The target is a PqqD family protein of the HPr-rel-A system from Nitrosomonadaceae.

Target sequence: MFWRSTDFTSLLIEEWEEEFIVFQPTSGKTHFLNKLGMQLLLELDKYHQSAYSEDQICQCLLDRFQLQSAPHFLEQVKKTLRRFEELGLVEQVKRDPVSAR

Starting nanobody (VHH), numbered sequentially along the chain: QWQLVESGGGLVQAGGSLRLSCTASGFTVSSHMMGWYRQTAGNEREWVALIYPSGQTVYADSVKGRFTISRDNAKNTVYLQMNSLKPEDTAVYYCAAAVSGGSDYGYSDYWGQGTPVTVSS

Co-folded model of the target and the binder:
């Protein structure tokens, strides 16, 4: 299963009191993200023509936070992705656009 | 506890101006994302203008260049200056504060009671 951000470049983001205030003009909604959630969106936007598998996202986050791999962390990444899909911040894609051949 | 009170709405002819005020009590407007929304009958509320704690502002495309959001921290008040008003701007205008819901990326809004604006042609 592959994921990408829906409209990251339109998001208006401000860090405030240990949270990230994220306004999404396309939905008119405000979201409050923690560090994990914010970094997840940043990793997805890093190569905006690409989609990421859940394992790829998990590995990027582990590397970014200098953490060891653990089953609990992968489950947390999956939960965050499903929550972000409900919020309209990410979308599932059927294949990686970069590898579309 | 937390209250938002809007004022300044009314009847105005197209091309006219109004300034809406939103006075907060129980919290400091500069510590929260504040905004103006509007609603016509039978439709959902739509965002109009927002101001971040930093003072950064955002406007809906339909009001850019005509509306200005601002705040006076000494009066704990947020304003919406509405110029070059059009009949399409007719709505009930609401002030809102966005508040984090804590874990799970939730949030809550506090709303005022609304101030009606009618723009006649």
């Amino acid at each position: 299963m592959f994921w990408r951000s829906t409209d990251f470049t339109s998001l208006l983001i401000e860090e405030w009191e240990e949270e990230f205030i994220v306004f999404q003009p396309t939905s008119g909604k405000t979201h409050f993200l923690n560090k994990l959630g914010m970094q997840l969106l940043l990793e997805l936007d890093k190569y905006h023509q690409s989609a990421y598998s859940e394992d790829q996202i998990c590995q990027c986050l582990l590397d970014r936070f200098q953490l060891q791999s653990a089953p609990h962390f992968l489950e947390q990444v999956k939960k965050t992705l499903r929550r972000f899909e409900e919020l309209g911040l990410v979308e599932q894609v059927k294949r990686d656009p970069v590898s579309a051949r | 506890q937390w209250q938002l009170v809007e004022s300044g709405g009314g009847l105005v002819q197209a091309g006219g101006s109004l300034r809406l005020s939103c006075t907060a009590s129980g919290f400091t407007v500069s510590s929260h994302m504040m905004g103006w929304y509007r609603q016509t009958a039978g439709n959902e509320r739509e965002w109009v203008a927002l101001i971040y704690p930093s003072g950064q502002t955002v406007y809906a495309d339909s009001v850019k260049g005509r509306f200005t959001i601002s705040r006076d921290n000494a009066k704990n008040t947020v304003y919406l200056q509405m110029n070059s008003l059009k009949p399409e701007d007719t709505a009930v205008y609401y002030c809102a504060a966005a508040v984090s819901g804590g874990s799970d990326y939730g949030y809550s809004d506090y709303w005022g009671q609304g101030t009606p604006v009618t723009v006649s042609s």

All structures and binding effects described here are computed predictions, and none was measured experimentally.

Round 1 changes binder proline 53 to lysine in CDR2 and tyrosine 105 to tryptophan in CDR3. Pro53 rests against target Trp16 and Ile21, while Tyr105 lies among target Leu33, Asn34, Gly37, Thr80 and Phe84 and hydrogen-bonds to Asn34. The variant ranks worse than the start, which remains the running best. It has no reliable modelled pose. A charge beside nonpolar residues or an oversized ring could be responsible, but the edits cannot be separated.

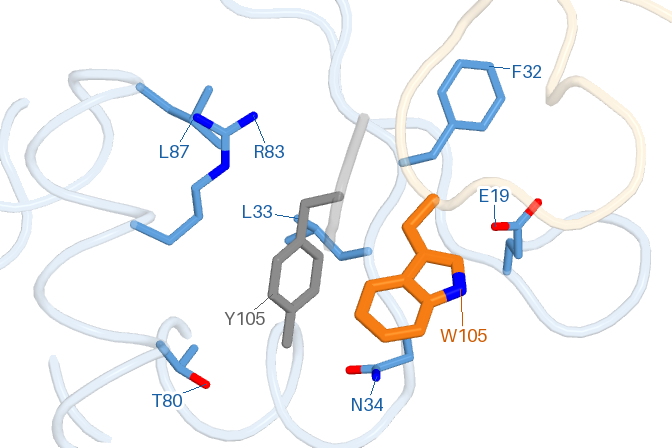
Tyrosine 105 to tryptophan, overlaid on the earlier pose, with the old side chain gray, the new one orange and target residues including Leu33, Asn34 and Thr80 blue. Each close-up shows one of several predicted models, with close polar atoms joined by dashes; only those that persist from model to model count as bonds in the text.

Round 2 changes valine 99 to isoleucine in CDR3, where the valine only grazes target Phe32. Predicted affinity decreases, and Val99 stays. The variant cannot be placed with confidence, and the valine's marginal contact does not explain the loss.

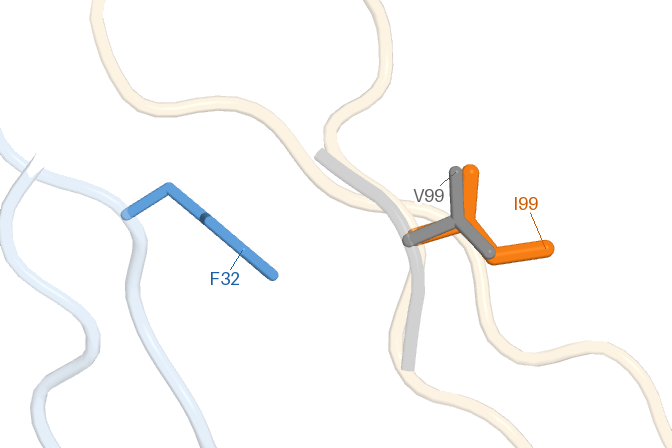
Valine 99 to isoleucine, beside target Phe32.

Round 3 changes tyrosine 52 to leucine in CDR2. The tyrosine lies against target Leu12, Glu14 and Ile21 and hydrogen-bonds to the Leu12 backbone. The edit is computed to be unfavorable and is dropped. The new contacts are uncertain, but a shorter, branched side chain may cover these strand residues less well than a flat ring.

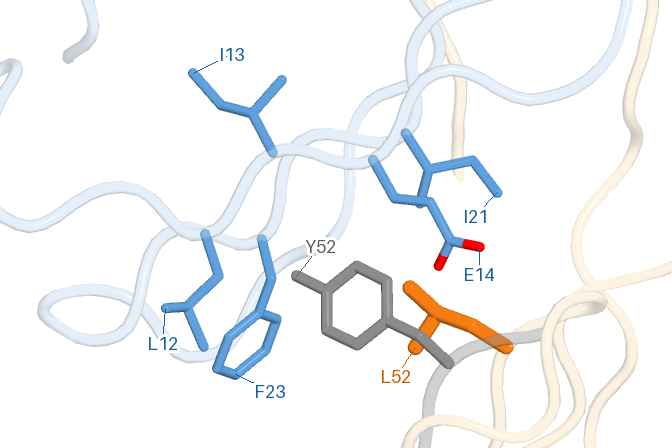
Tyrosine 52 to leucine, near target Leu12, Glu14 and Ile21.

Round 4 changes tyrosine 52 to phenylalanine and, in CDR3, glycine 106 to glutamate. Tyr52 has the contacts just described, and Gly106 only brushes target Phe32 and Arg83. This variant is predicted to bind far more tightly and becomes the running best, with both edits carried forward. Phe52 loses the hydrogen bond but keeps the packing against target Leu12, Glu14 and Ile21, while Glu106 makes only slight contact with Arg83. A less polar ring may suit the largely nonpolar patch, and an acid may complement the arginine, but neither edit can be credited alone.

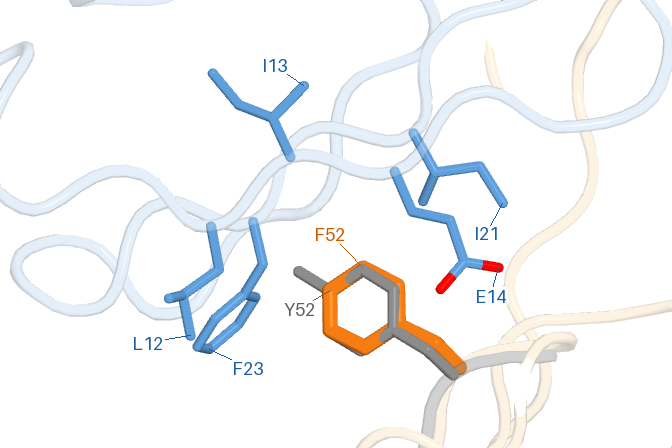
Tyrosine 52 to phenylalanine, near target Leu12, Glu14 and Ile21.

Round 5 combines methionine 33 to isoleucine in CDR1 with phenylalanine 52 to leucine. Met33 sits on target Ile21 and Phe23, adjoining the patch covered by Phe52. The pair ranks far worse, and neither edit is kept. No dependable pose emerges. Losing both the methionine's reach and the aromatic ring plausibly loosens the packing around target Ile21.

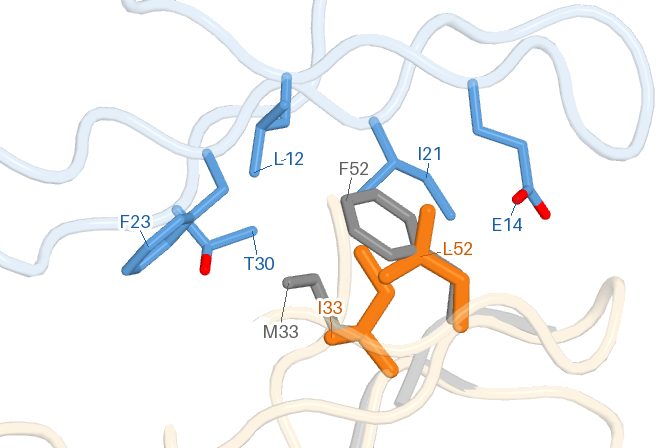
Methionine 33 to isoleucine and phenylalanine 52 to leucine, overlaid on the earlier pose near target Leu12, Ile21 and Phe23.

Round 6 changes serine 54 to glycine in CDR2. The serine hydrogen-bonds to target Glu14 through both its backbone and its side chain. Predicted affinity increases, and Gly54 joins the running best. The backbone bond persists. Elsewhere, binder Glu106 gains a salt bridge with target Arg83, and binder Ser31 loses its backbone hydrogen bond to target Trp16. The serine hydroxyl appears dispensable, and the gain may reflect a small resettling of the binder.

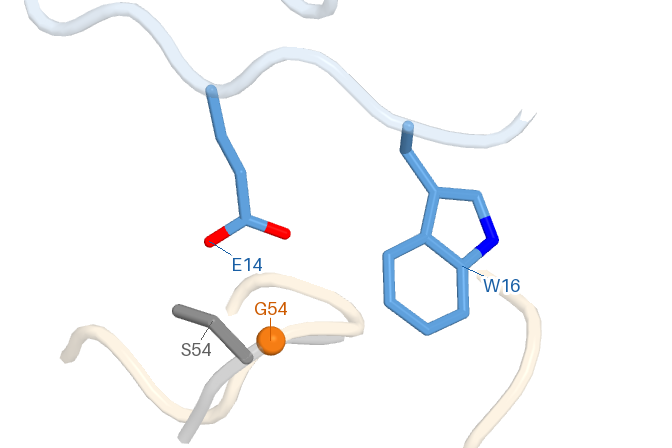
Serine 54 to glycine, beside target Glu14 and Trp16.

Round 7 changes binder methionine 33 to tryptophan, at the contact with target Ile21 and Phe23. The edit is predicted to diminish binding sharply, so Met33 is retained. The resulting pose is uncertain. A bulky, rigid indole probably cannot fit a space to which the flexible methionine adapts.

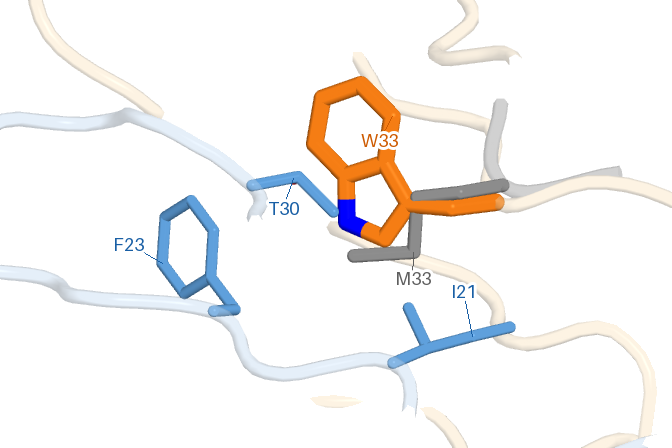
Methionine 33 to tryptophan, near target Ile21, Phe23 and Thr30.

Round 8 changes binder glycine 54 to arginine, where the backbone hydrogen-bonds to target Glu14. Predicted affinity is essentially unchanged, and the running best keeps glycine. Arg54 preserves that bond, lies along target Glu14 and Trp16, and hydrogen-bonds to the Glu15 backbone. The bond from binder Ser31 to target Trp16 also returns. There seems to be room for a long side chain, though the cost of ordering and desolvating it may cancel the added contacts.

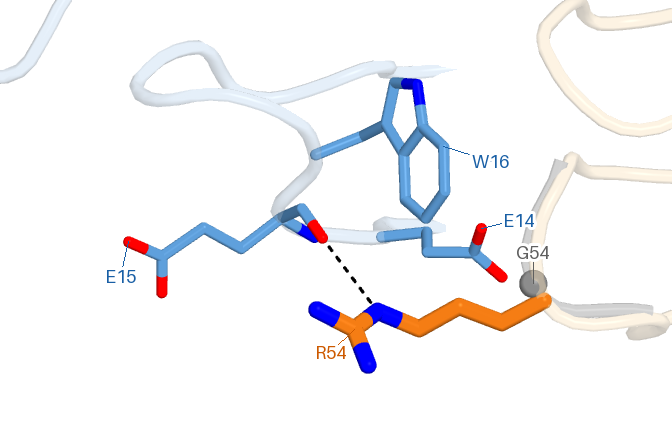
Glycine 54 to arginine, near target Glu14, Glu15 and Trp16.

Round 9 changes aspartate 104 to leucine in CDR3. In the running best, this aspartate makes only glancing contact with target Arg83. The variant is predicted to bind far more weakly and is set aside. Leu104 merely skims target Asn34. Such light contacts do not account for so large a loss, although the aspartate may support the loop's shape or offer a helpful charge near Arg83.

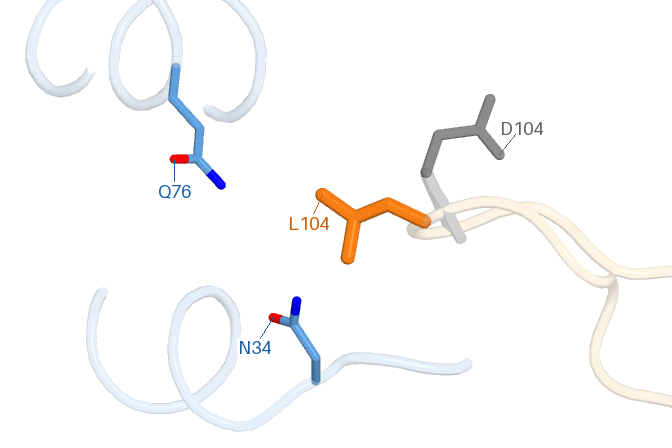
Aspartate 104 to leucine, with target Asn34 and Gln76.

Round 10 changes tyrosine 107 to threonine in CDR3, where the ring leans on target Thr30 and Phe32. The edit is predicted to boost binding and is carried forward. Thr107 still contacts Phe32 and adds a hydrogen bond to the Thr30 backbone. Its short side chain probably places a hydroxyl where the target strand can use it, which the distant hydroxyl of tyrosine does not.

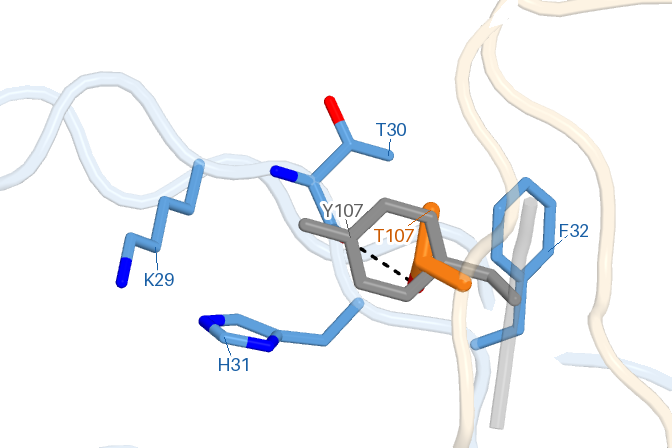
Tyrosine 107 to threonine, near target Thr30, His31 and Phe32.

Round 11 changes valine 58 to glutamine in CDR2. The valine touches both Leu12 and Phe23 of the target. The variant ranks worse, leaving Val58 in place. Gln58 keeps the Leu12 contact but loses Phe23, which suggests that a compact nonpolar group suits this hydrophobic surface better than a flexible amide.

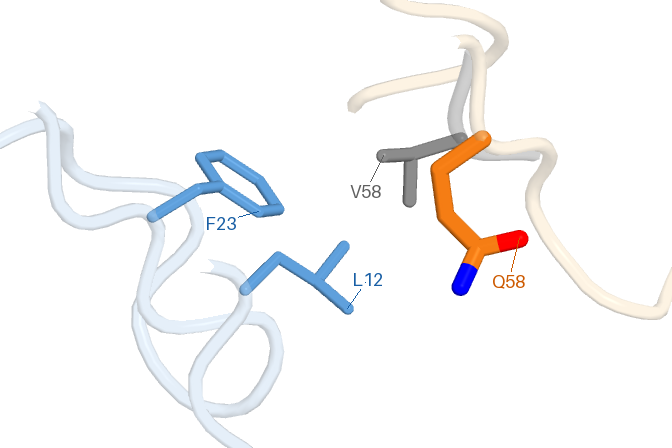
Valine 58 to glutamine, beside target Leu12 and Phe23.

Round 12 pairs aspartate 104 to tyrosine with threonine 107 to glycine. The backbone of binder Asp104 now hydrogen-bonds to target Arg83, and Thr107 engages target Thr30 and Phe32. The combination is computed to be unfavorable and is not adopted. Tyr104 keeps the backbone bond, Gly107 has no lasting target contact, and binder Tyr37 gains a hydrogen bond to the backbone of target Gly28. The lost charge or the lost threonine contacts could each contribute.

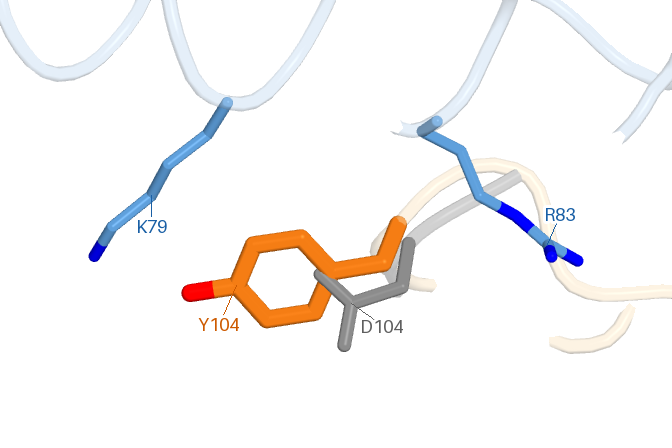
Aspartate 104 to tyrosine, with target Lys79 and Arg83.

Round 13 changes leucine 50 to threonine in CDR2, where the leucine presses against target Phe23. Predicted affinity decreases steeply, and Leu50 stays. Thr50 scarcely reaches Phe23, and binder framework residue Trp47 loses its hydrogen bond to the backbone of target Pro25, although binder Tyr37 gains one to the target Gly28 backbone. The shorter, more polar side chain likely leaves Phe23 poorly covered.

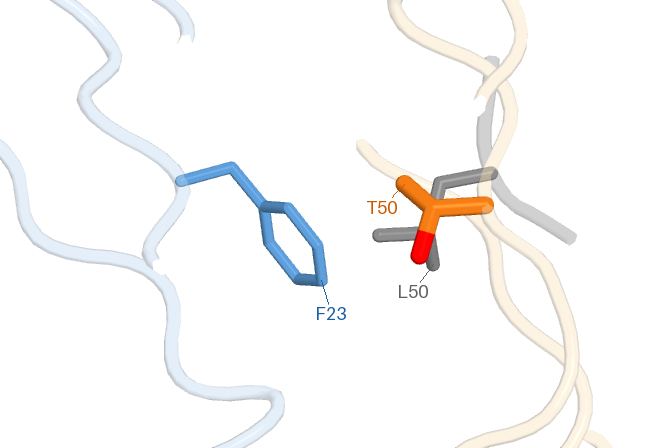
Leucine 50 to threonine, beside target Phe23.

Round 14 combines glycine 54 to isoleucine with tyrosine 105 to lysine. Binder Gly54 supplies the backbone bond to target Glu14, while Tyr105 hydrogen-bonds to target Asn34 and also contacts Leu33, Gly37, Thr80, Arg83 and Phe84. The variant ranks far worse, and both edits are discarded. Ile54 touches Glu14 without the bond, and Lys105 only grazes Arg83. CDR3 forms new contacts, Ser103 with target Glu19 and Asn34 and Asp104 with the target Phe32 backbone, while binder Trp47 and Val58 lose target Gly28 and Phe23, respectively. Vacating the tyrosine's site is a plausible cause, but Ile54 may share in the loss.

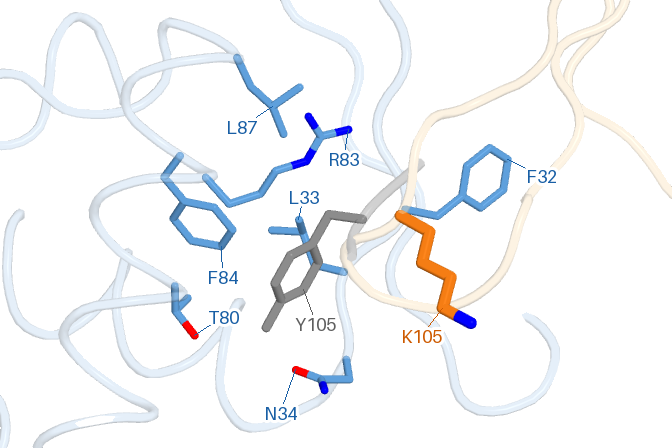
Tyrosine 105 to lysine, near target Leu33, Asn34, Thr80, Arg83 and Phe84.

Round 15 changes binder phenylalanine 52 to methionine, on the patch formed by target Leu12, Glu14 and Ile21. The edit is computed to be strongly unfavorable, so Phe52 remains. Met52 touches the same residues, yet binder Met33 loses target Ile21 and binder Ser100 loses its hydrogen bond to target Glu19. Together with the leucine result, this suggests that hydrophobicity is not enough and that a rigid ring helps seat the wider interface.

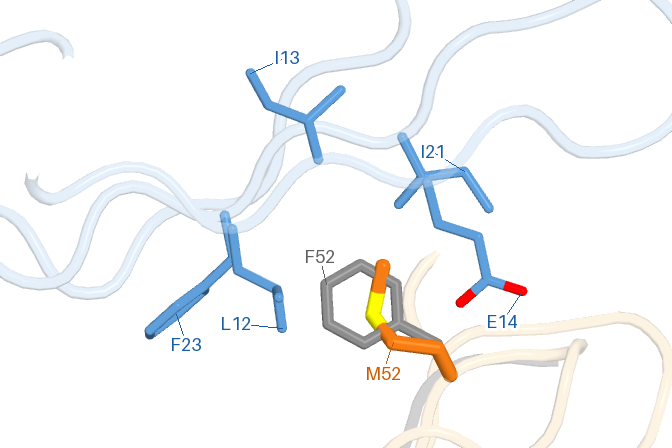
Phenylalanine 52 to methionine, near target Leu12, Glu14 and Ile21.

Round 16 changes serine 100 to arginine in CDR3. The serine hydrogen-bonds to target Glu19 and rests against Phe32. The variant ranks level with the running best, which keeps Ser100. Arg100 contacts both residues and forms a salt bridge with Glu19. Binder Tyr105 gains a hydrogen bond to the target Gly37 backbone, while binder Asp104 loses its bond to target Arg83. These gains and losses may roughly balance.

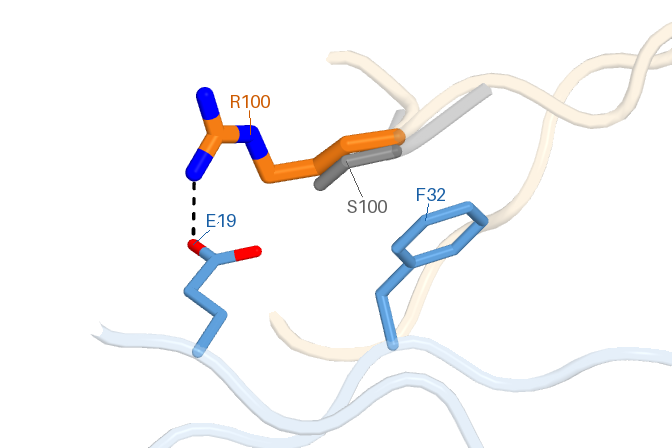
Serine 100 to arginine, beside target Glu19 and Phe32.

Round 17 changes binder aspartate 104 to tyrosine on its own, at the backbone hydrogen bond to target Arg83. The variant is predicted to bind much more weakly, and Asp104 is kept. Tyr104 lies against target Arg83 and Phe84 but lacks that bond. As with leucine, a larger neutral residue seems a poor substitute for the small acid. The loss exceeds that of round 12, so the earlier result is no evidence against Gly107 itself.

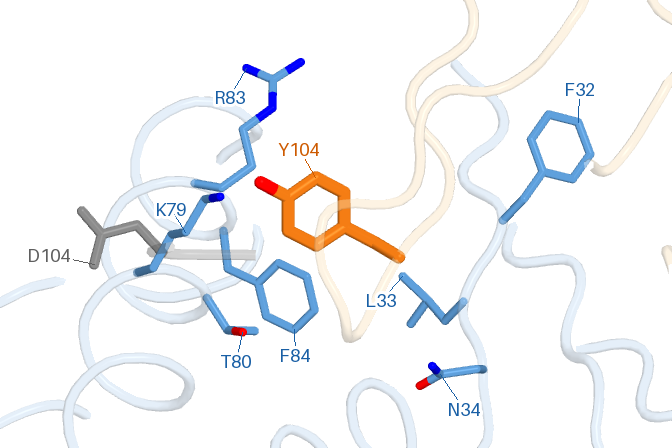
Aspartate 104 to tyrosine, with the old binder overlaid on the new pose near target Thr80, Arg83 and Phe84.

Round 18 combines phenylalanine 52 to glutamine with aspartate 104 to leucine. Binder Phe52 covers target Leu12, Glu14 and Ile21, and the Asp104 backbone bonds to target Arg83. The pair is predicted to diminish binding greatly, and the running best is unchanged. No trustworthy pose is available for reading new contacts. The result agrees with the earlier losses on removing either the ring or the acid, though their shares are unknown.

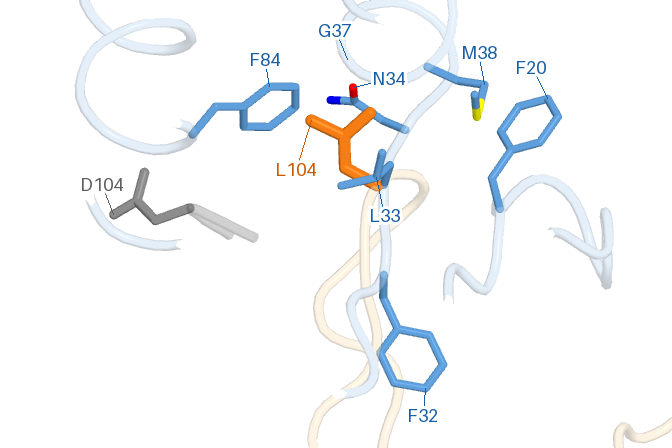
Aspartate 104 to leucine, overlaid on the earlier pose near target Phe32, Leu33, Asn34 and Phe84.

The best design overall is that of round 10, carrying tyrosine 52 to phenylalanine, serine 54 to glycine, glycine 106 to glutamate and tyrosine 107 to threonine. It ranks far better than the start, and its interface is predicted with confidence.

Final sequence: QWQLVESGGGLVQAGGSLRLSCTASGFTVSSHMMGWYRQTAGNEREWVALIFPGGQTVYADSVKGRFTISRDNAKNTVYLQMNSLKPEDTAVYYCAAAVSGGSDYETSDYWGQGTPVTVSS

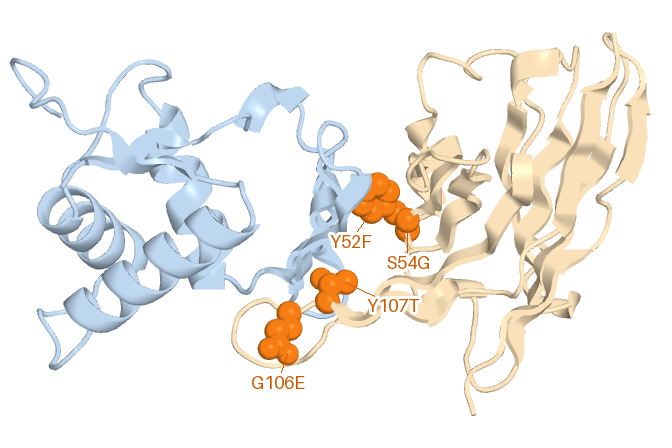
The whole final complex, with the target pale blue, the binder pale orange and the side chains that differ from the start as orange spheres.

The predictions favor a binder that closely covers the nonpolar strand surface of target Leu12, Ile21 and Phe23. On the binder, this means an aromatic ring at 52, flexible methionine at 33, leucine at 50 and compact valine at 58, flanked by Trp47 and Pro53. In CDR3, the preferred design places Tyr105 among target Leu33, Asn34, Thr80 and Phe84, although Tyr105 and Pro53 are varied only alongside other edits.

Around this packing, the predictions favor aspartate at binder position 104 near target Arg83, threonine at 107 to reach the target Thr30 backbone, and glycine at 54 with its backbone bond to target Glu14. Binder Glu106 belongs to the best design, but its own contribution is unresolved. Arginine is tolerated at binder positions 54 and 100, where its extra contacts bring no predicted gain. The edits to avoid are nonaromatic residues at 52, tryptophan at 33, polar replacements at 50 or 58, and large neutral side chains at 104.